Target, a PaaX-like transcriptional repressor protein with a central Cas2-like domain, from the Parcubacteria group: MNKRSSQPLTKVILALIRDLGESVVDFGKLWSAIASRYGSAYGRGGRGYVAELKKIHNQAELRRKLSELQRRKYIDIHRVGNKFSLELTEKGRSYNQARTWRESLPHRKGWFTVVVFDIPEQMSVERRLWRKMLKVGGFKKLQQSVWVSQLNSYDVVANFIRSAKVGKWVNVYQATDFLISPK

Starting design, a 90-residue minibinder: DLEEEFLKKLEELVDKALEELADGGHSEEDQEQLVESAKERLQELYSDFIEKAKEKGEDSDIDIEDAESLINFLKFILEFLLLVEEEDNQ

Modelled complex:
Amino acid sequence: MNKRSSQPLTKVILALIRDLGESVVDFGKLWSAIASRYGSAYGRGGRGYVAELKKIHNQAELRRKLSELQRRKYIDIHRVGNKFSLELTEKGRSYNQARTWRESLPHRKGWFTVVVFDIPEQMSVERRLWRKMLKVGGFKKLQQSVWVSQLNSYDVVANFIRSAKVGKWVNVYQATDFLISPK
Amino acid sequence: DLEEEFLKKLEELVDKALEELADGGHSEEDQEQLVESAKERLQELYSDFIEKAKEKGEDSDIDIEDAESLINFLKFILEFLLLVEEEDNQ
């Protein structure tokens, strides 16, 4: 089964809220935005994206799901008169950011995103977790501290490095012309 | 040494959190709460380290900025791994 064509409903909704921005809306406008994206979904996310949107059959189901996401601290819902605003929390933004590591578009052929790091040996748990994060983020080990991905994930990885302020230990490059081609 | 103790406590805290997350039977919300609790404990450990570093005075060679970066690094990685593993379990 192709996991890239099937996404959980939470992922679809949080991505939609990111794409709509922090606008003041009512449920009717949010529902219309979902319906409009259903009509164009094959052009952007394929059958998996469409399947996730079909799980929301009416406005009441959408309201229940938004309330769940608020309770789980992924979003904030604020009333503005008879309307409301939807905002991603830090947790919701992190959720979307984590997904973009694996869902970045491929680089053109021969180009790779390369992560190198020099984490001190006494920081053993940090090195172990970082390697696990790289692996699940679509990187493969070229050398112990040199990891590579054909995904064009340079910007999302750079943003992580800056946000975590770990540039003293971790760097990211766009690279081509490898003497020994990464597999 | 204070830095070595900090790093050792960090490793113990993270390994315990990962062990609890690997234990079966937790709901998605329980796993989210475990990660949030681990992040709180990481922040407490950092605050403790800073407090002890201040007690040693300005002549300490302890790198406070590295400790803050390390805590933020681990918080981001833990949340990232939870979210990705949650996706893979569906």
């Amino acid at each position: 089964m192709n996991k890239r064509s099937s996404q959980p409903l939470t992922k679809v909704i949080l991505a939609l809220i990111r794409d709509l921005g922090e606008s003041v809306v009512d449920f009717g406008k949010l529902w219309s935005a979902i319906a409009s994206r259903y009509g164009s979904a094959y052009g952007r996310g394929g059958r998996g994206y469409v399947a996730e949107l079909k799980k929301i059959h009416n406005q009441a189901e959408l309201r229940r799901k938004l309330s769940e996401l608020q309770r789980r601290k992924y979003i904030d819902i604020h009333r503005v008169g008879n309307k409301f605003s939807l905002e991603l929390t830090e947790k919701g933004r992190s959720y979307n950011q984590a997904r973009t590591w694996r869902e970045s578009l491929p680089h053109r052929k021969g180009w790779f995103t390369v992560v190198v790091f020099d984490i001190p040996e006494q920081m053993s748990v940090e090195r172990r977790l970082w390697r696990k994060m790289l692996k699940v983020g679509g990187f493969k080990k070229l050398q112990q501290s040199v990891w590579v991905s054909q995904l064009n994930s340079y910007d999302v990885v750079a943003n992580f490095i800056r946000s975590a302020k770990v540039g003293k230990w971790v760097n990211v490059y766009q690279a081509t012309d490898f003497l020994i081609s990464p597999k | 040494d204070l830095e070595e103790e900090f790093l050792k406590k960090l490793e113990e805290l993270v390994d315990k959190a990962l062990e609890e997350l690997a234990d079966g039977g937790h709901s998605e919300e329980d796993q989210e709460q475990l990660v949030e609790s681990a992040k709180e404990r990481l922040q407490e450990l950092y605050s403790d380290f800073i407090e002890k570093a201040k007690e040693k005075g300005e002549d300490s060679d302890i790198d406070i900025e590295d400790a803050e970066s390390l805590i933020n690094f681990l918080k981001f990685i833990l949340e990232f791994l939870l979210l990705v593993e949650e996706e893979d379990n569906q």

The binder's helix 3 lies along a largely hydrophobic surface that includes target W101, L129, W130, M133 and F160. Helix 1 meets target V125 and R128, while helix 2 faces basic target residues R71, R72 and K91. All structures and binding changes here are computed, and none comes from the lab.

Each trial edits the working design, the best binder so far, which stays unchanged unless the edits are carried forward.

Trial 1. What follows from E32M in helix 2 and L74E in helix 3?

Result: Predicted affinity falls sharply, and no reliable pose emerges. Methionine cannot make the salt bridges from binder E32 to target R72 and K91, and L74E puts an acid where leucine lay against acidic target E126. Either could be responsible.

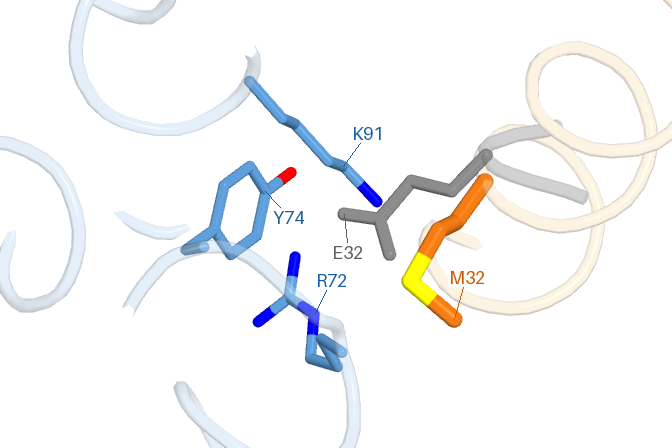
E32M near target R72, Y74 and K91, with the old side chain gray, the new one orange and the target blue, as in all close-ups. Only one of the repeated predictions is pictured each time, with dashes for its possible hydrogen bonds; the text goes by what most predictions agree on, which may be fewer bonds.

Trial 2. How do F73V and V84Q, both in helix 3, affect binding?

Result: The pair is predicted to be deleterious. Valine keeps the ring's contacts with target F160 and V166 but misses I119, E126 and W130, probably leaving a pocket underfilled. Binder Q84 also loses touch with target R102 and may share the blame.

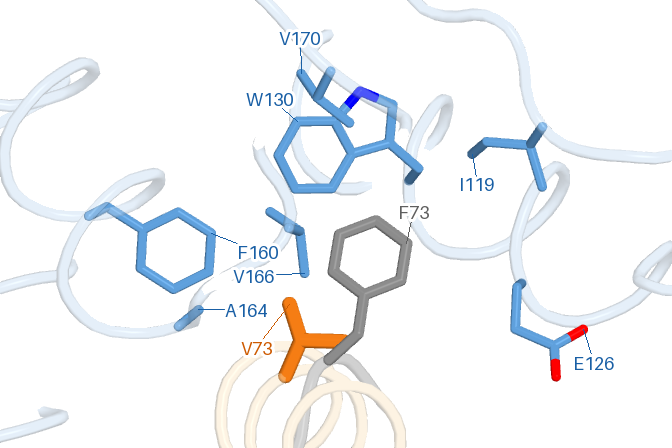
F73V among target I119, E126, W130, F160 and V166.

Trial 3. What does I77Q do in the middle of helix 3?

Result: Predicted affinity rises, and the edit is carried forward. Isoleucine lay against target L129, W130 and M133. Glutamine retains L129 and M133 and adds a hydrogen bond to the backbone of target E126, which plausibly pays for placing an amide in greasy surroundings.

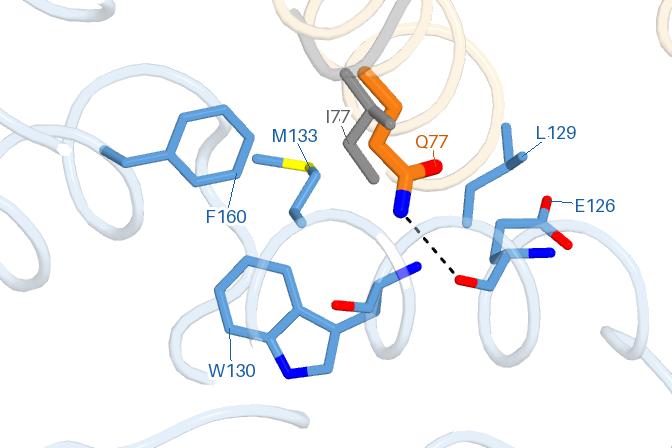
I77Q beside target E126, L129, W130 and M133.

Trial 4. How does the binder fare with L81V and D88N in helix 3?

Result: Predicted affinity drops steeply. The shorter valine gives up leucine's contacts with target L129, K132 and M133, while uncharged asparagine loses the salt bridge to target R102. Both losses could matter.

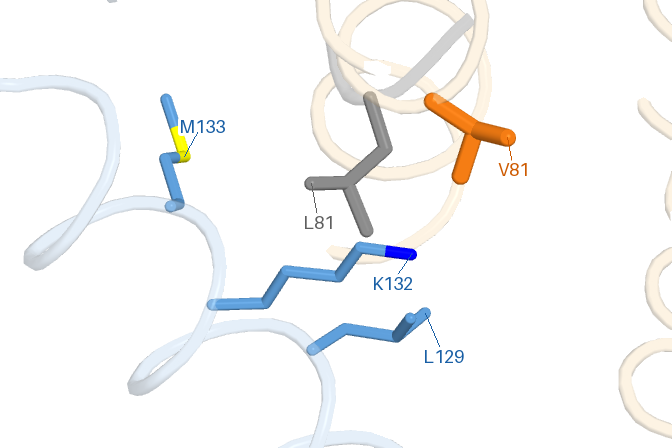
L81V opposite target L129, K132 and M133.

Trial 5. What comes of L83V and E86A near the end of helix 3?

Result: Together they are predicted to be beneficial, and both enter the working design. Binder position 83 stays on target Y95 and A98 while trading S94 for R99. Binder E86 only grazed the target, and alanine makes no lasting contact. Binder F80 regains target V136, so the helix may sit better, but neither edit can be credited alone.

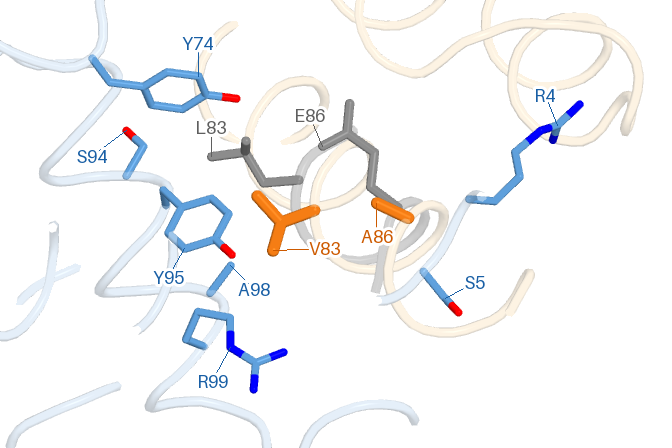
L83V and E86A with target R4, S5, S94, Y95, A98 and R99.

Trial 6. Does L70H in helix 3 change anything?

Result: It is predicted to be neutral. Like leucine, histidine rests against target M123 and E126. It adds a hydrogen bond to E126 without evident gain, perhaps because water serves that carboxylate equally well.

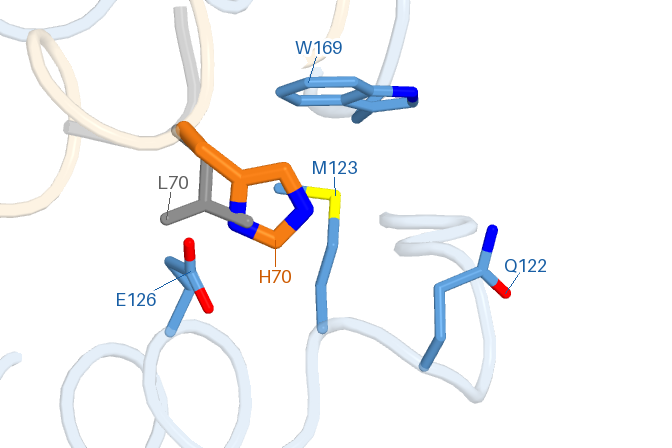
L70H next to target M123, E126 and W169.

Trial 7. What about L70V with N72F, also in helix 3?

Result: The pair is predicted to be strongly deleterious, with no trustworthy pose. Binder L70 touched target M123 and E126, and binder N72 skimmed target S163, A164 and K165. A bulky ring may not fit there, though valine's low helix propensity could also contribute.

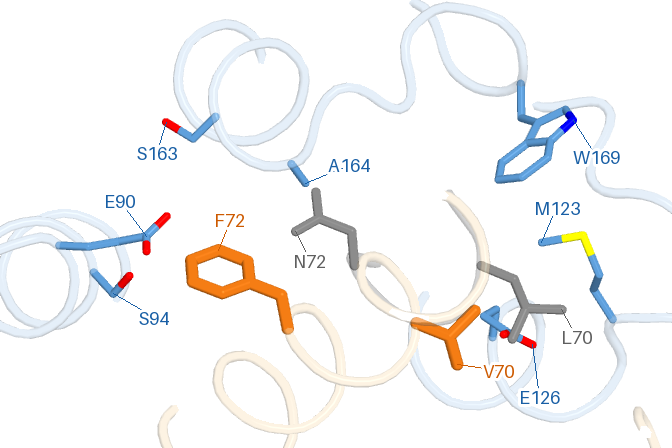
N72F and L70V laid onto the earlier pose, with target M123, E126, S163 and A164.

Trial 8. What happens when L74I joins D88N in helix 3?

Result: Predicted affinity falls. Isoleucine contacts target L129 instead of E126, and binder Q77 shifts its hydrogen bond off the backbone of target E126. The salt bridge to target R102 disappears again, making D88N a suspect, although it is never tested alone.

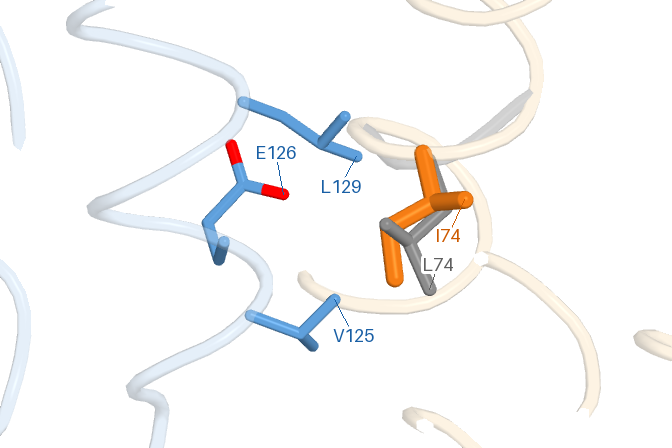
L74I near target V125, E126 and L129.

Trial 9. How do E32D in helix 2 and A86Q in helix 3 perform?

Result: Predicted affinity rises, and both edits are carried forward. Aspartate keeps the salt bridge to target R72 and the hydrogen bond to target Y74, but loses the bridge to target K91, which binder E79 now pairs with. Binder Q86 just brushes target R72 and Y74, and binder E87 gains a hydrogen bond to target Y95. The contacts do not show which edit helps.

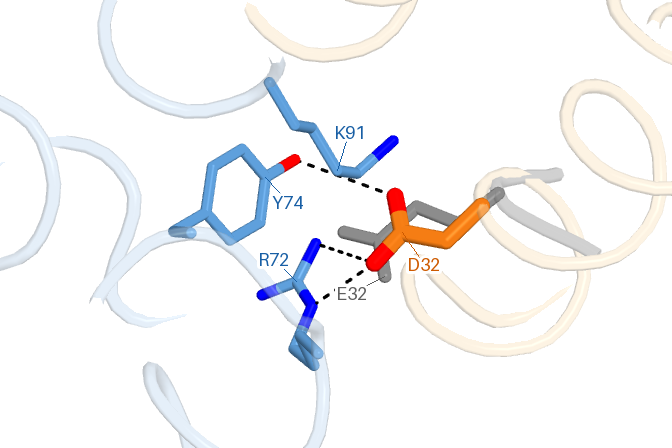
E32D facing target R72, Y74 and K91.

Trial 10. What is the effect of E11K in helix 1 and E28F in helix 2?

Result: Predicted affinity barely moves. Lysine still touches target V125, but a salt bridge to target R128 becomes a meeting of like charges. Phenylalanine swaps the bridge to target R72 for packing against target R4 and Q7. Either these bridges matter little or the new packing offsets their loss.

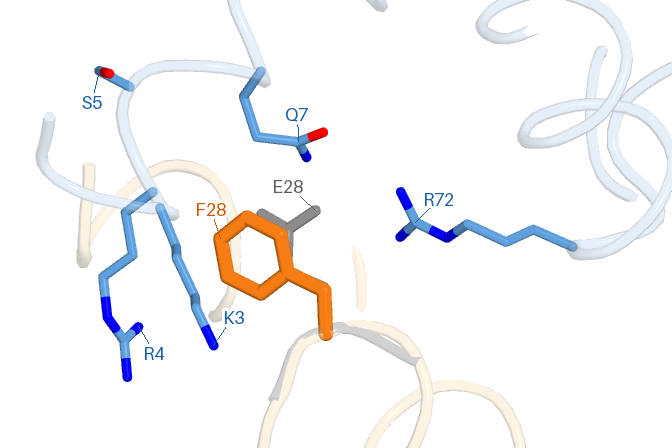
E28F with target R4, Q7 and R72.

Trial 11. How do E29W in helix 2 and L82W in helix 3 turn out?

Result: They are predicted to be deleterious. Binder W29 lies against target R71 and R72 but cannot replace glutamate's salt bridge to R71. Binder position 82 makes only glancing contact before and after. Lost charge pairing, including binder E79 with target K91, may explain the decline.

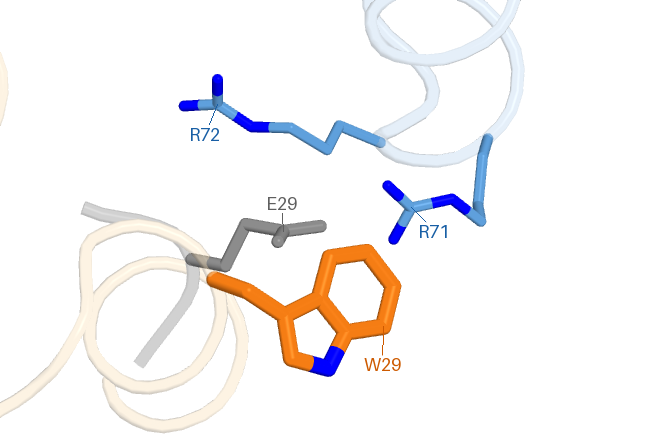
E29W against target R71 and R72.

Trial 12. What do D32P in helix 2 and L74A in helix 3 bring?

Result: A large fall in predicted affinity. Proline loses the bonds to target R72 and Y74 and probably distorts the helix, since binder E28 and E29 lose their salt bridges too. Alanine also forfeits most of leucine's packing against target V125 and E126.

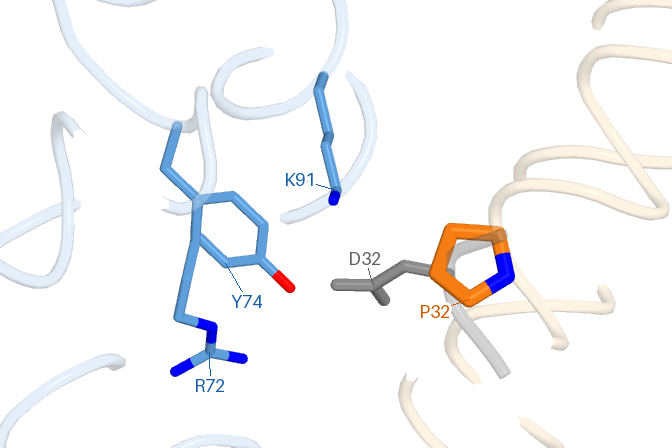
D32P near target R72, Y74 and K91.

Trial 13. What if D32E alone restores the original residue in helix 2?

Result: The edit is predicted to be neutral. Glutamate keeps the bonds to target R72 and Y74 and recovers the bridge to target K91, while binder E79 loses it. Either acid appears to serve, which suggests that A86Q supplied the gain in trial 9, despite its sparse contacts.

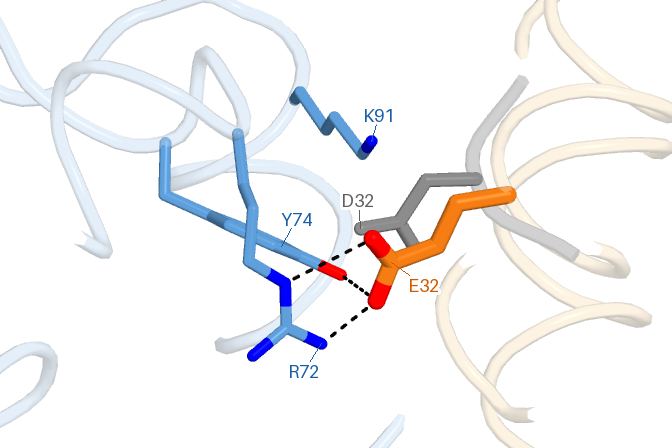
D32E with target R72, Y74 and K91.

Trial 14. How does binding respond to E28D in helix 2 and L70G in helix 3?

Result: Predicted affinity holds about steady. Aspartate exchanges the salt bridge to target R72 for a hydrogen bond to target Q7. Glycine retains only faint contact with target M123 and E126, so leucine's packing there seems dispensable.

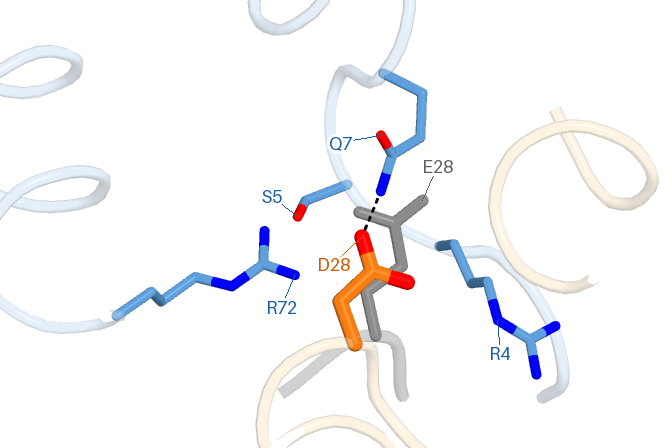
E28D near target R4, Q7 and R72.

Trial 15. What does I62V do in the loop before helix 3?

Result: Predicted affinity is essentially unchanged. The shorter side chain no longer reaches target Q122, and binder N72 loses a hydrogen bond to the backbone of target A164. Neither contact appears essential.

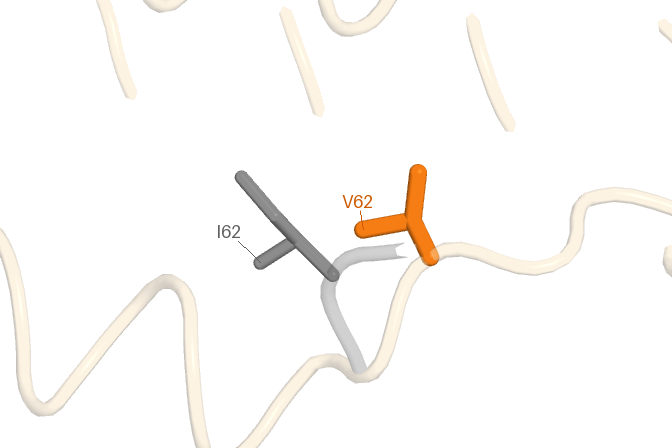
I62V, with the old binder laid onto the new pose and no target residue close enough to draw.

Trial 16. What follows from L18A in helix 1 and L70W in helix 3?

Result: The pair is predicted to be neutral. Alanine loses only a marginal contact with target L129. Tryptophan keeps target M123 and trades E126 for Q122 and W169. With histidine, glycine and tryptophan all tolerated at binder position 70, N72F looks the likelier culprit in trial 7.

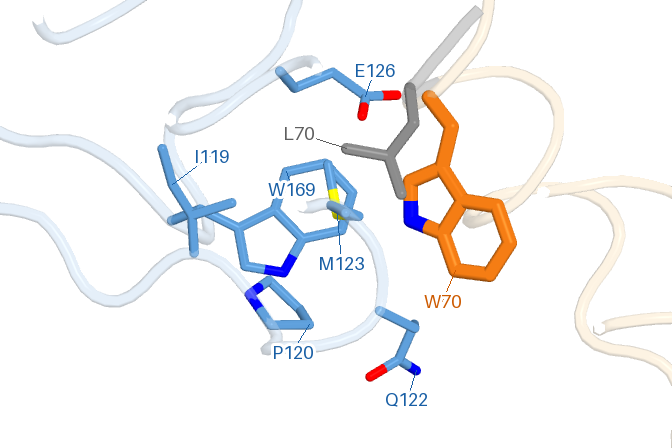
L70W beside target Q122, M123, E126 and W169.

Trial 17. How do E11D in helix 1 and F80M in helix 3 fare?

Result: Predicted affinity falls a long way. Methionine keeps target A98 and M133 but loses the ring's contacts with target W101 and V136. Aspartate loses the bridge to target R128 and sits near acidic target E126, and the bridge from binder D88 to target R102 also goes. Since binder position 11 tolerated lysine, F80M is the stronger suspect, though it is not isolated.

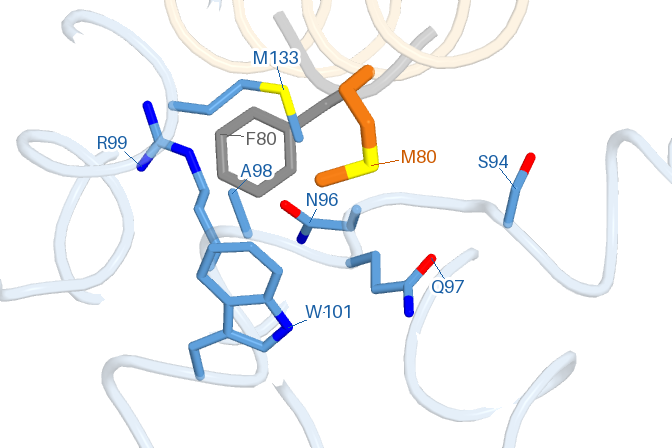
F80M among target A98, W101 and M133.

The best design is the one from trial 9. It carries E32D, I77Q, L83V and E86Q, and its predicted affinity is far above the start's, with a confidently modelled interface.

Final design: DLEEEFLKKLEELVDKALEELADGGHSEEDQDQLVESAKERLQELYSDFIEKAKEKGEDSDIDIEDAESLINFLKFQLEFLLVVEQEDNQ

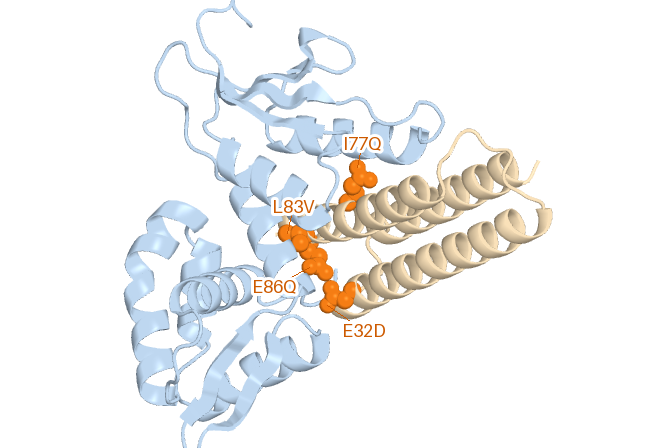
The final complex, target pale blue and binder pale orange, with side chains that differ from the start as orange spheres.

The predictions favor a binder anchored by helix 3, with aromatic rings at 73, against target W130 and F160, and at 80, against target W101 and M133. They favor leucines at binder 74 and 81, and a glutamine at 77 that reaches the backbone of target E126. The best design also has valines at 83 and 84 and glutamine at 86. Around this core, the models favor acids at binder 29, 32 and 88, facing target R71, R72 and R102. Binder positions 28, 62 and 70 appear more forgiving.

The changes to avoid, by these predictions, are shrinking the hydrophobic anchors, removing those three acids, and placing proline at binder 32 or a bulky ring at 72. Each of these warnings rests on paired edits, so the blame on any one position remains an inference.